# Reshaping a minibinder against a Streptosporangiales cyclase/dehydrase

The binder covers a largely hydrophobic surface on its target, a cyclase/dehydrase from Streptosporangiales. Strands and helices supply aliphatic and aromatic side chains, loops add further nonpolar patches, and a few polar and charged residues lie among them. The 65-residue binder meets this surface with three helices and a short C-terminal tail.

Target sequence: MADRTTSSITIGAGRSPIMTVIADFASYPEWAGQVKSARVLSADADGRPATVRFALDAGVISDEYTLAYTWHGEDSVDWNIAEAGKMVSGLTGSYRLADEGGGTEVTYELAVDLKVPMIGMIRRKAEKVIIDTALKGLKKRVEAS

Starting binder sequence: SEEEAAELLEVMIRIADEYGTDHKAAYRAFRRYLEETLGDKLSEATKRFIAMQFALYQLMLTMGP

This is the structural model for those sequences.
Amino acid sequence: MADRTTSSITIGAGRSPIMTVIADFASYPEWAGQVKSARVLSADADGRPATVRFALDAGVISDEYTLAYTWHGEDSVDWNIAEAGKMVSGLTGSYRLADEGGGTEVTYELAVDLKVPMIGMIRRKAEKVIIDTALKGLKKRVEAS
Amino acid sequence: SEEEAAELLEVMIRIADEYGTDHKAAYRAFRRYLEETLGDKLSEATKRFIAMQFALYQLMLTMGP
């Protein structure tokens, strides 16, 4: 069982604008690192994205998978794999938002499992890069509005 | 070994940063590094395993938030 990788950032905005950016999956290619595409497949009872299909293209390998999202008001969102990819067998994570004296502390947790062996040190570094890129990108996008 | 893995990771980070989203060029550069540095010391199967580690590293970097 792989350990979760986590990090936090403080964003100078309330929780609602932050959650709005997180939920706008179609815009991820504009700000979220190297994301090729994210397509919402279904919505929950509140109209928030429930399942989202991601496409990954890293040149010599590519993959596609579906994540299931569970939203908890403006406090948090978590996800896990709904349809595994050719390489990606598990992907669990969460954002947690907490008020922090005029801003919001956003904590991101991630764990990735692959169908092929990956050296743990390398996997953990990749997870950290994903998290840092996501948190920095999120902050930049939210604060630029 | 753990020391060898750390050295490989440092090279992977540097090459991935240098080539950005040109993933195929990054892969070719990593393959070249591997052949030039360790090619005589490793089996072809081991070299393919290590090259796959870099490909997987790059794949994960595209996952986004």

All structures and binding effects described here are computed, not measured. Each round makes one or two substitutions in the template, the best design so far, and they are carried forward only if the prediction improves.

## Round 1: M63I

Met63, in the binder's tail, touches target Leu56, Val88, Val112 and Ile130. Binding is computed for M63I, which neither helps nor hurts, so the template stays.

Ile63 keeps target Val112 and Ile130 and trades the other partners for Leu91. A branched hydrophobic side chain appears to serve as well as methionine here.

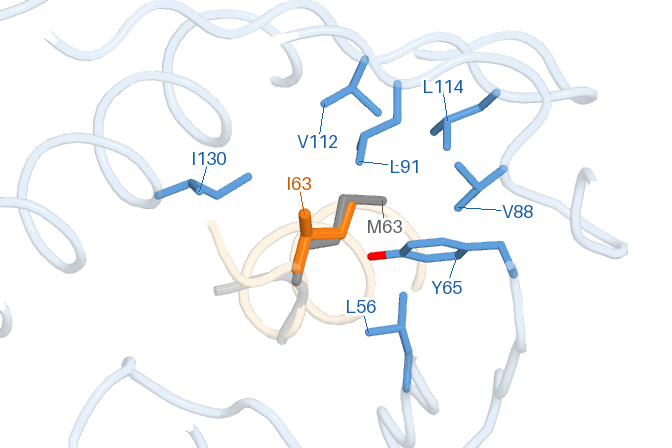
M63I, with the old side chain in gray, the new one in orange, and target residues including Leu91, Val112 and Ile130 in blue. The close-ups each come from a single predicted structure, whose polar contacts are dashed; some don't hold up in repeat predictions, and the text doesn't count them.

## Round 2: M60W and P65I

Binder Met60, in helix 3, lies against target Val112, Met118, Arg123, Ala126 and Ile130. The binder's last residue, Pro65, meets target Tyr28, Trp31, Ala32 and Ala134. After M60W and P65I, predicted binding deteriorates sharply.

Trp60 adds target Leu114 and Glu127, while Ile65 leaves all of proline's partners for target Trp79. Crowding by tryptophan, displacement of the tail, or both could be responsible.

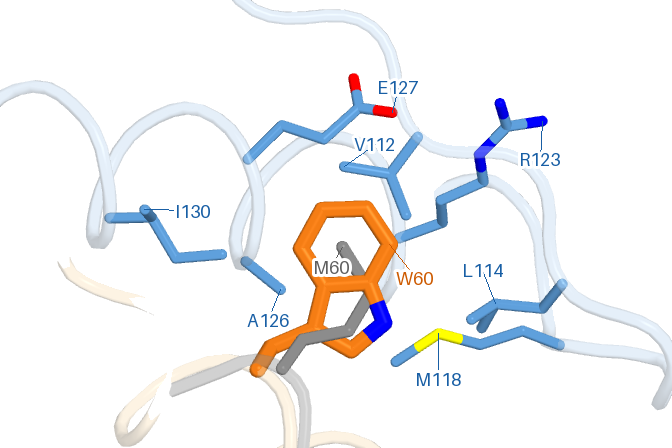
M60W among target Val112, Leu114, Met118, Arg123, Ala126, Glu127 and Ile130.

## Round 3: T62Q

Thr62 ends binder helix 3 and touches target Gln34 and Ala58. T62Q seems to leave predicted affinity intact and is not kept.

Gln62 retains target Gln34, exchanges Ala58 for Leu56 and Asp57, and hydrogen bonds to the Asp57 backbone. That bond may only repay the cost of taking polar groups out of water.

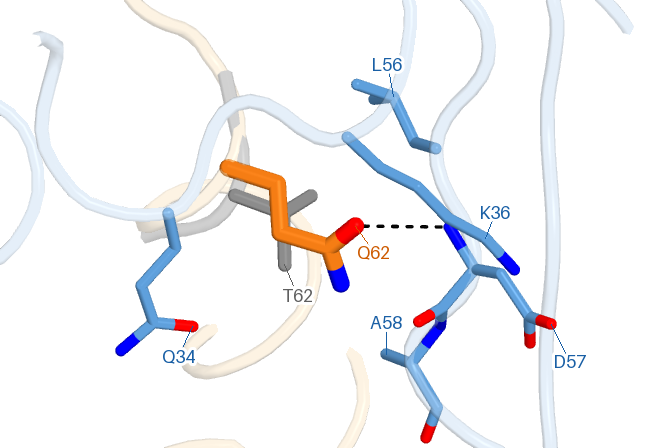
T62Q beside target Gln34, Leu56, Asp57 and Ala58.

## Round 4: A6I and M60E

Ala6, in binder helix 1, touches target Met121, and binder Met60 fills the site around target Met118 and Ile130. A6I and M60E are evaluated together, and the computed call is unfavorable.

Ile6 still meets target Met121. Glu60 loses target Arg123 and Ile130 and sits close to the target's Glu127. A carboxylate among nonpolar groups and near a like charge is the likelier problem, although neither substitution is tested alone.

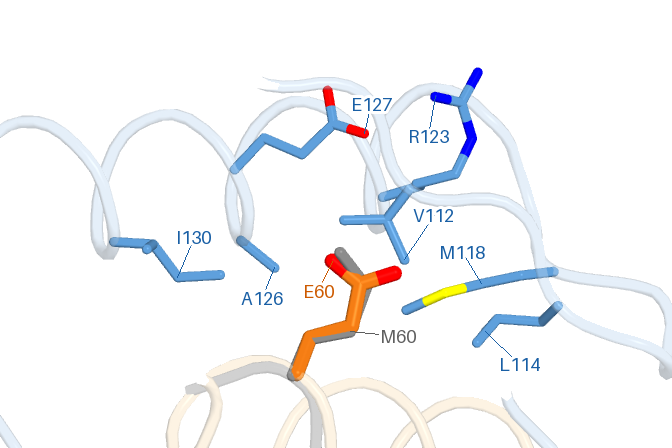
M60E with target Val112, Met118, Ala126 and Glu127.

## Round 5: Y27N

Tyr27, in binder helix 2, rests on Val60 in a target loop. Here Y27N keeps modelled binding steady, and the template is unchanged.

Asn27 touches the same valine, which suggests that this contact does not need an aromatic ring.

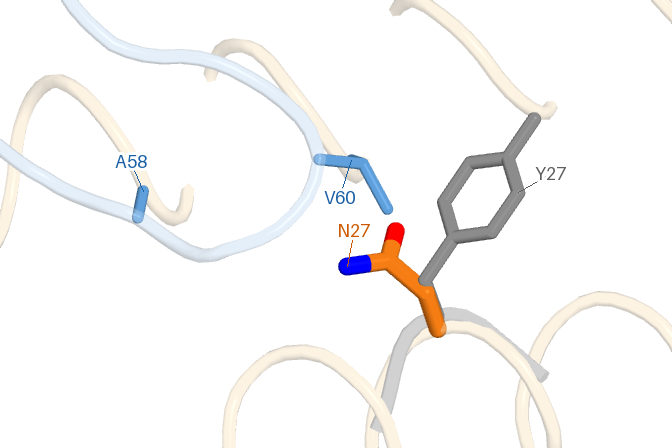
Y27N next to target Ala58 and Val60.

## Round 6: F49Y and T62H

In binder helix 3, Phe49 leans on target Ile119, and Thr62 on target Gln34 and Ala58. Judged against the template, the variant with F49Y and T62H has a looser predicted hold.

Tyr49 only grazes target Pro117 and Ile119. His62 hydrogen bonds to target Gln34 and the Asp57 backbone, but binder His23 loses its own bond to that backbone. The new bonds may partly just replace an old one while packing at position 49 weakens, though the two effects cannot be separated.

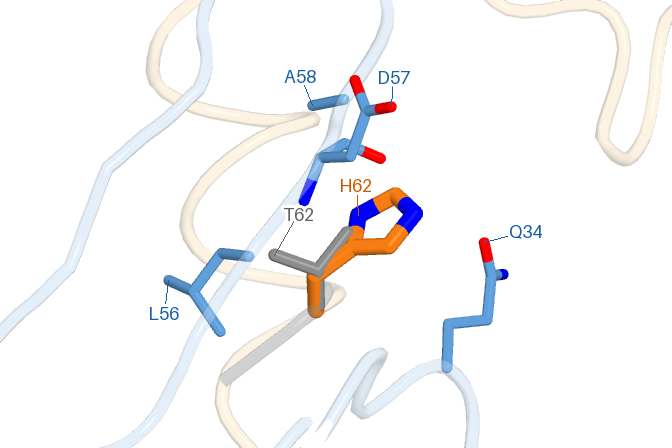
T62H with target Gln34, Leu56, Asp57 and Ala58.

## Round 7: L59F

Leu59, in binder helix 3, is surrounded by target Leu56, Ala58, Ile61, Ser62, Asp63 and Met87. Binding is modelled for L59F, which brings neither gain nor loss, so leucine stays.

Phe59 keeps all these neighbors and also reaches target Val88. The pocket apparently accepts a larger hydrophobic group without rewarding it.

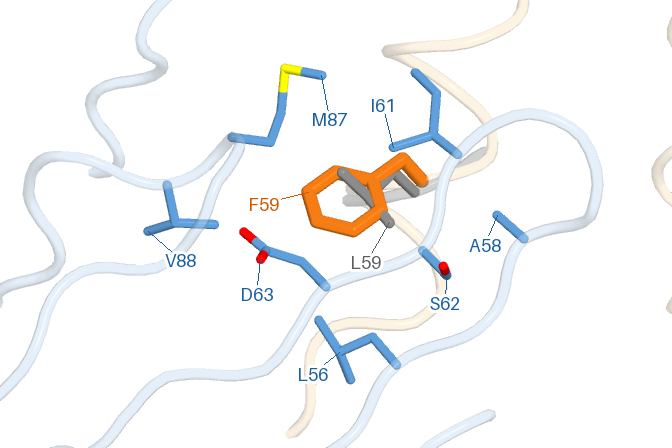
L59F amid target Leu56, Ala58, Ile61, Met87 and Val88.

## Round 8: A5E and L9W

In binder helix 1, Ala5 touches target Met121, and Leu9 touches target Met121, Ile122 and Lys125. After A5E and L9W, predicted binding remains comparable, and neither is kept.

Glu5 makes no lasting contact with the target, while Trp9 swaps target Lys125 for Ile119. This patch may be tolerant, or the two effects may cancel.

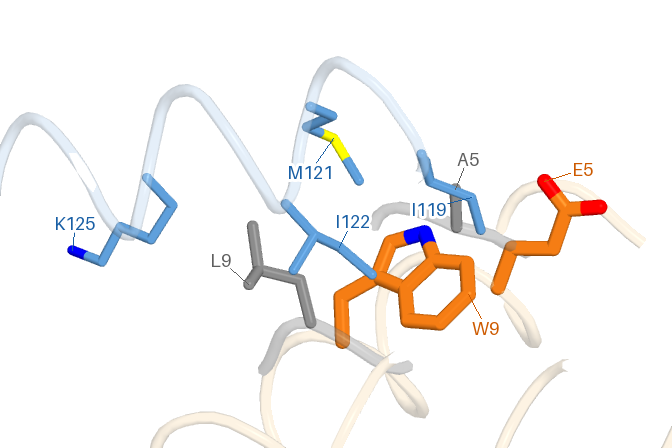
L9W and A5E near target Ile119, Met121, Ile122 and Lys125.

## Round 9: M63W

The template's Met63 still sits among target Leu56, Val88, Val112 and Ile130. M63W seems to diminish affinity in the model.

Trp63 adds target Tyr65 and Leu114, but binder Leu56 loses target Leu114 and binder Pro65 loses target Trp31. The bulky ring probably gains its contacts at the expense of its neighbors' fit.

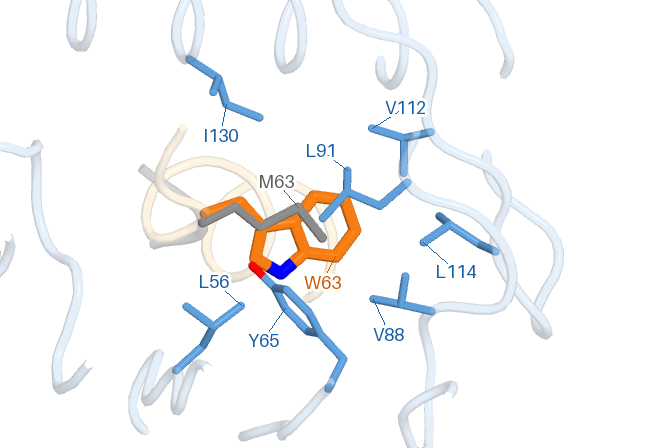
M63W among target Leu56, Tyr65, Val88, Val112, Leu114 and Ile130.

## Round 10: L59K

Binder Leu59 occupies a mostly nonpolar pocket that also includes target Asp63. L59K is evaluated for its effect on binding, and the predicted call is strongly unfavorable.

Lys59 forms a salt bridge with that aspartate but gives up target Leu56, Ala58 and Ser62. Binder His23 also loses its hydrogen bonds to the target. An ion pair seems a poor exchange for hydrophobic packing here.

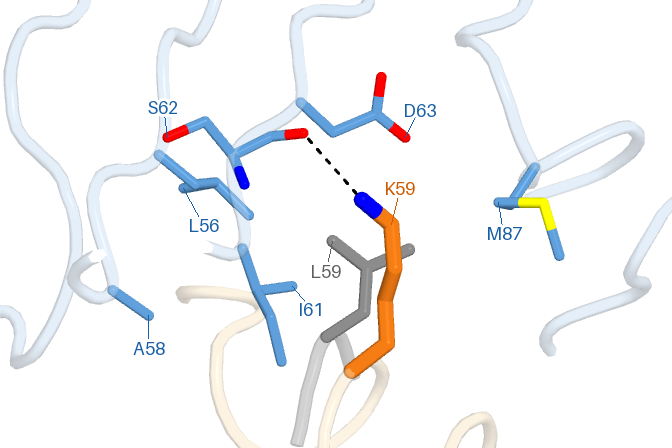
L59K with target Leu56, Ile61, Asp63 and Met87.

## Round 11: L56V and L59N

The binder's own Leu56, in helix 3, contacts target Leu114, Val116 and Met118, a turn away from binder Leu59 in its pocket. Here L56V with L59N lowers predicted binding.

Val56 trades target Leu114 for Met87, and Asn59 loses target Ser62 and Asp63. A polar amide plausibly suits the pocket poorly, but the shorter valine may share the blame.

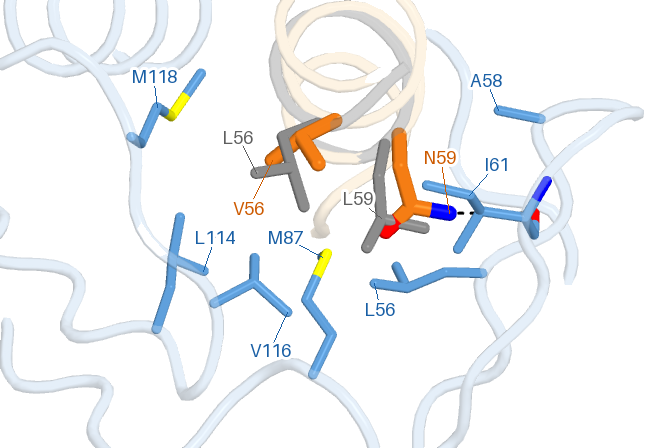
L59N and L56V against target Leu56, Ile61, Met87, Leu114, Val116 and Met118.

## Round 12: T62K and M63I

Binder Thr62 touches target Gln34 and Ala58, while binder Met63 touches target Leu56, Val88, Val112 and Ile130. Judged against the template, the variant with T62K and M63I has a firmer predicted hold, and it becomes the new template.

Lys62 adds target Leu56 and Asp57, and Ile63 sits as in round 1. Since M63I alone is neutral, the gain points to the lysine, by itself or in partnership with isoleucine. Its long chain and its positive charge near target Asp57 may both help, although no salt bridge appears. The gain comes even though binder His23 loses its hydrogen bonds to the target.

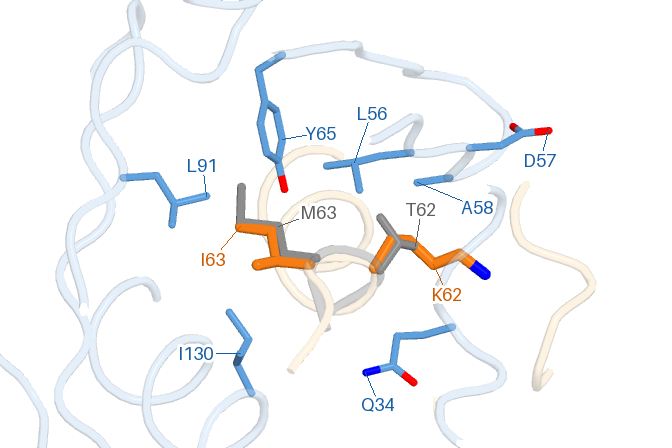
M63I and T62K with target Gln34, Leu56, Asp57, Leu91 and Ile130.

## Round 13: Y27M

In the new template, binder Tyr27 still rests on target Val60. Binding is computed for Y27M, which neither helps nor hurts, so tyrosine remains.

Met27 keeps the valine contact, and binder His23 picks up target Gly59. As with asparagine, the chemistry at position 27 seems to matter little.

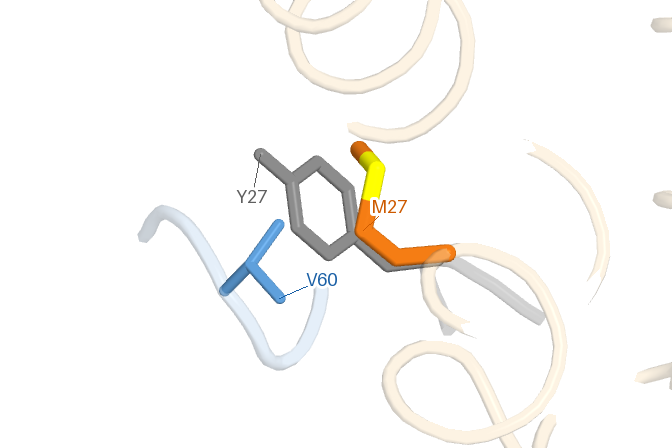
Y27M beside target Val60.

## Round 14: A6K and H23Y

Binder Ala6 touches target Met121, and His23, in binder helix 2, now touches only target Ala58. After A6K and H23Y, modelled binding deteriorates.

Both positions keep their partners, Tyr23 adds target Gly59, and binder Lys62 gains a hydrogen bond to the backbone of target Gln34. These contacts do not explain the decline.

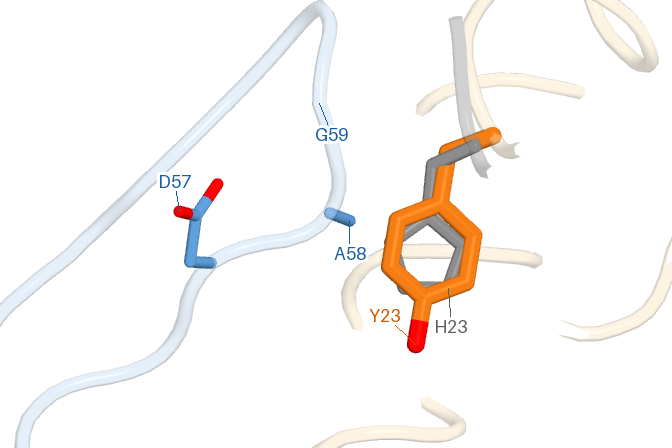
H23Y alongside target Asp57, Ala58 and Gly59.

## Round 15: L59A

Binder Leu59 spans its pocket, touching target Leu56, Ala58, Ile61, Ser62, Asp63 and Met87. L59A seems to diminish computed affinity.

Ala59 reaches only target Ile61 and Met87. Binder Leu56 now meets those two as well, but a methyl group probably leaves too much of the pocket empty. Size appears to count alongside hydrophobicity.

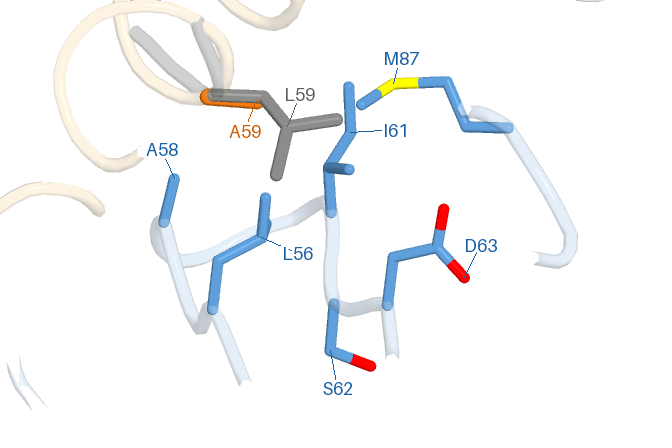
L59A with target Leu56, Ala58, Ile61 and Met87.

## Round 16: L59D

The same binder leucine, lodged among target Leu56, Ile61 and Met87, now becomes aspartate. The computed call on L59D is strongly unfavorable.

Asp59 lies instead against the target loop from Gly59 to Ile61, hydrogen bonding to the backbone of its Val60 and Ile61. Binder Ala5, His23 and Lys24 all lose contacts. The carboxylate likely shuns a nonpolar pocket bordered by target Asp63, unsettling the wider interface.

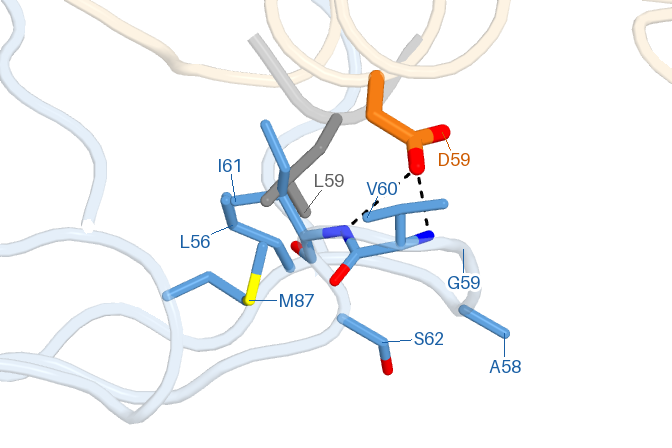
L59D with target Leu56, Gly59, Val60, Ile61 and Met87.

## Round 17: M60L

Binder Met60 contacts target Val112, Met118, Arg123, Ala126 and Ile130. Here M60L raises predicted binding and joins the template.

Leu60 touches only target Val112, Met118 and Ala126, while binder Ile63 trades target Val112 for target Leu56. The contacts alone do not account for the gain. Leucine may fit the hydrophobic site while giving up less flexibility than methionine.

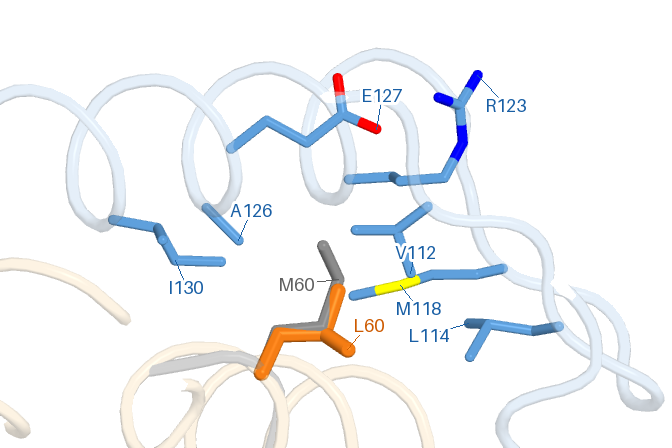
M60L among target Val112, Met118, Arg123, Ala126 and Ile130.

## Round 18: A5D

Ala5, near the start of binder helix 1, touches only target Met121. Judged against the template, the A5D variant's modelled hold is firmer, and the substitution is kept.

Asp5 meets target Ile119 as well as Met121, with no salt bridge. Its short side chain may settle against this patch more readily than glutamate does in round 8, although L9W clouds that comparison.

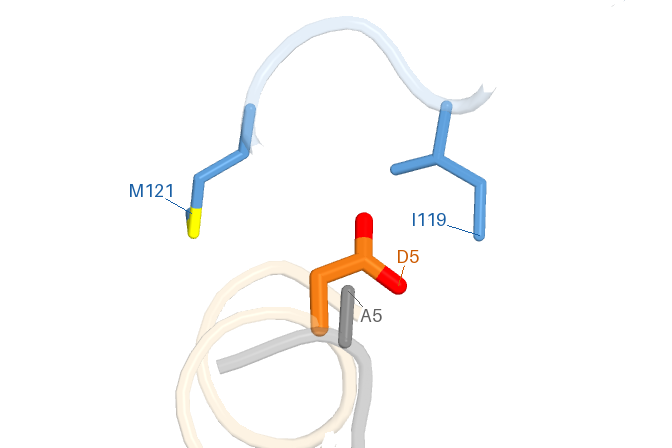
A5D next to target Ile119 and Met121.

## The resulting design

The best design carries A5D, M60L, T62K and M63I. It is predicted to bind far better than the starting binder, and its interface is modelled with confidence.

Final binder sequence: SEEEDAELLEVMIRIADEYGTDHKAAYRAFRRYLEETLGDKLSEATKRFIAMQFALYQLLLKIGP

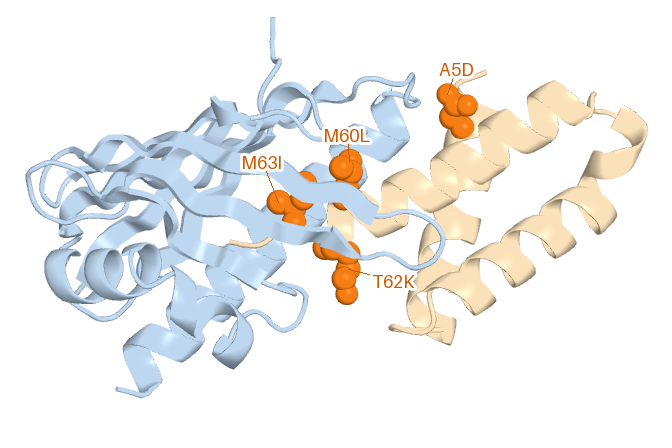
The whole final complex, with the target in pale blue, the binder in pale orange and the substituted side chains as orange spheres.

## What this target wants from a binder

The predictions favor an interface carried by hydrophobic side chains on binder helix 3 and the tail. Position 59 needs a large nonpolar residue, leucine or phenylalanine, to fill the pocket lined by target Leu56, Ile61 and Met87. Position 60 does best with leucine among the residues tried, and position 63 accepts isoleucine or methionine. Binder Phe49, Leu56 and Pro65 are sensible to retain, although each is changed only as part of an unfavorable pair.

Around this core, the predictions favor lysine at binder position 62, tested alongside Ile63, and aspartate at position 5. Position 27 is permissive.

They argue against a charged or very small residue at binder position 59, against tryptophan at 63 and, less certainly, against asparagine at 59 and tryptophan or glutamate at 60. On this surface, a new hydrogen bond or salt bridge is not expected to make up for lost hydrophobic fit in the core.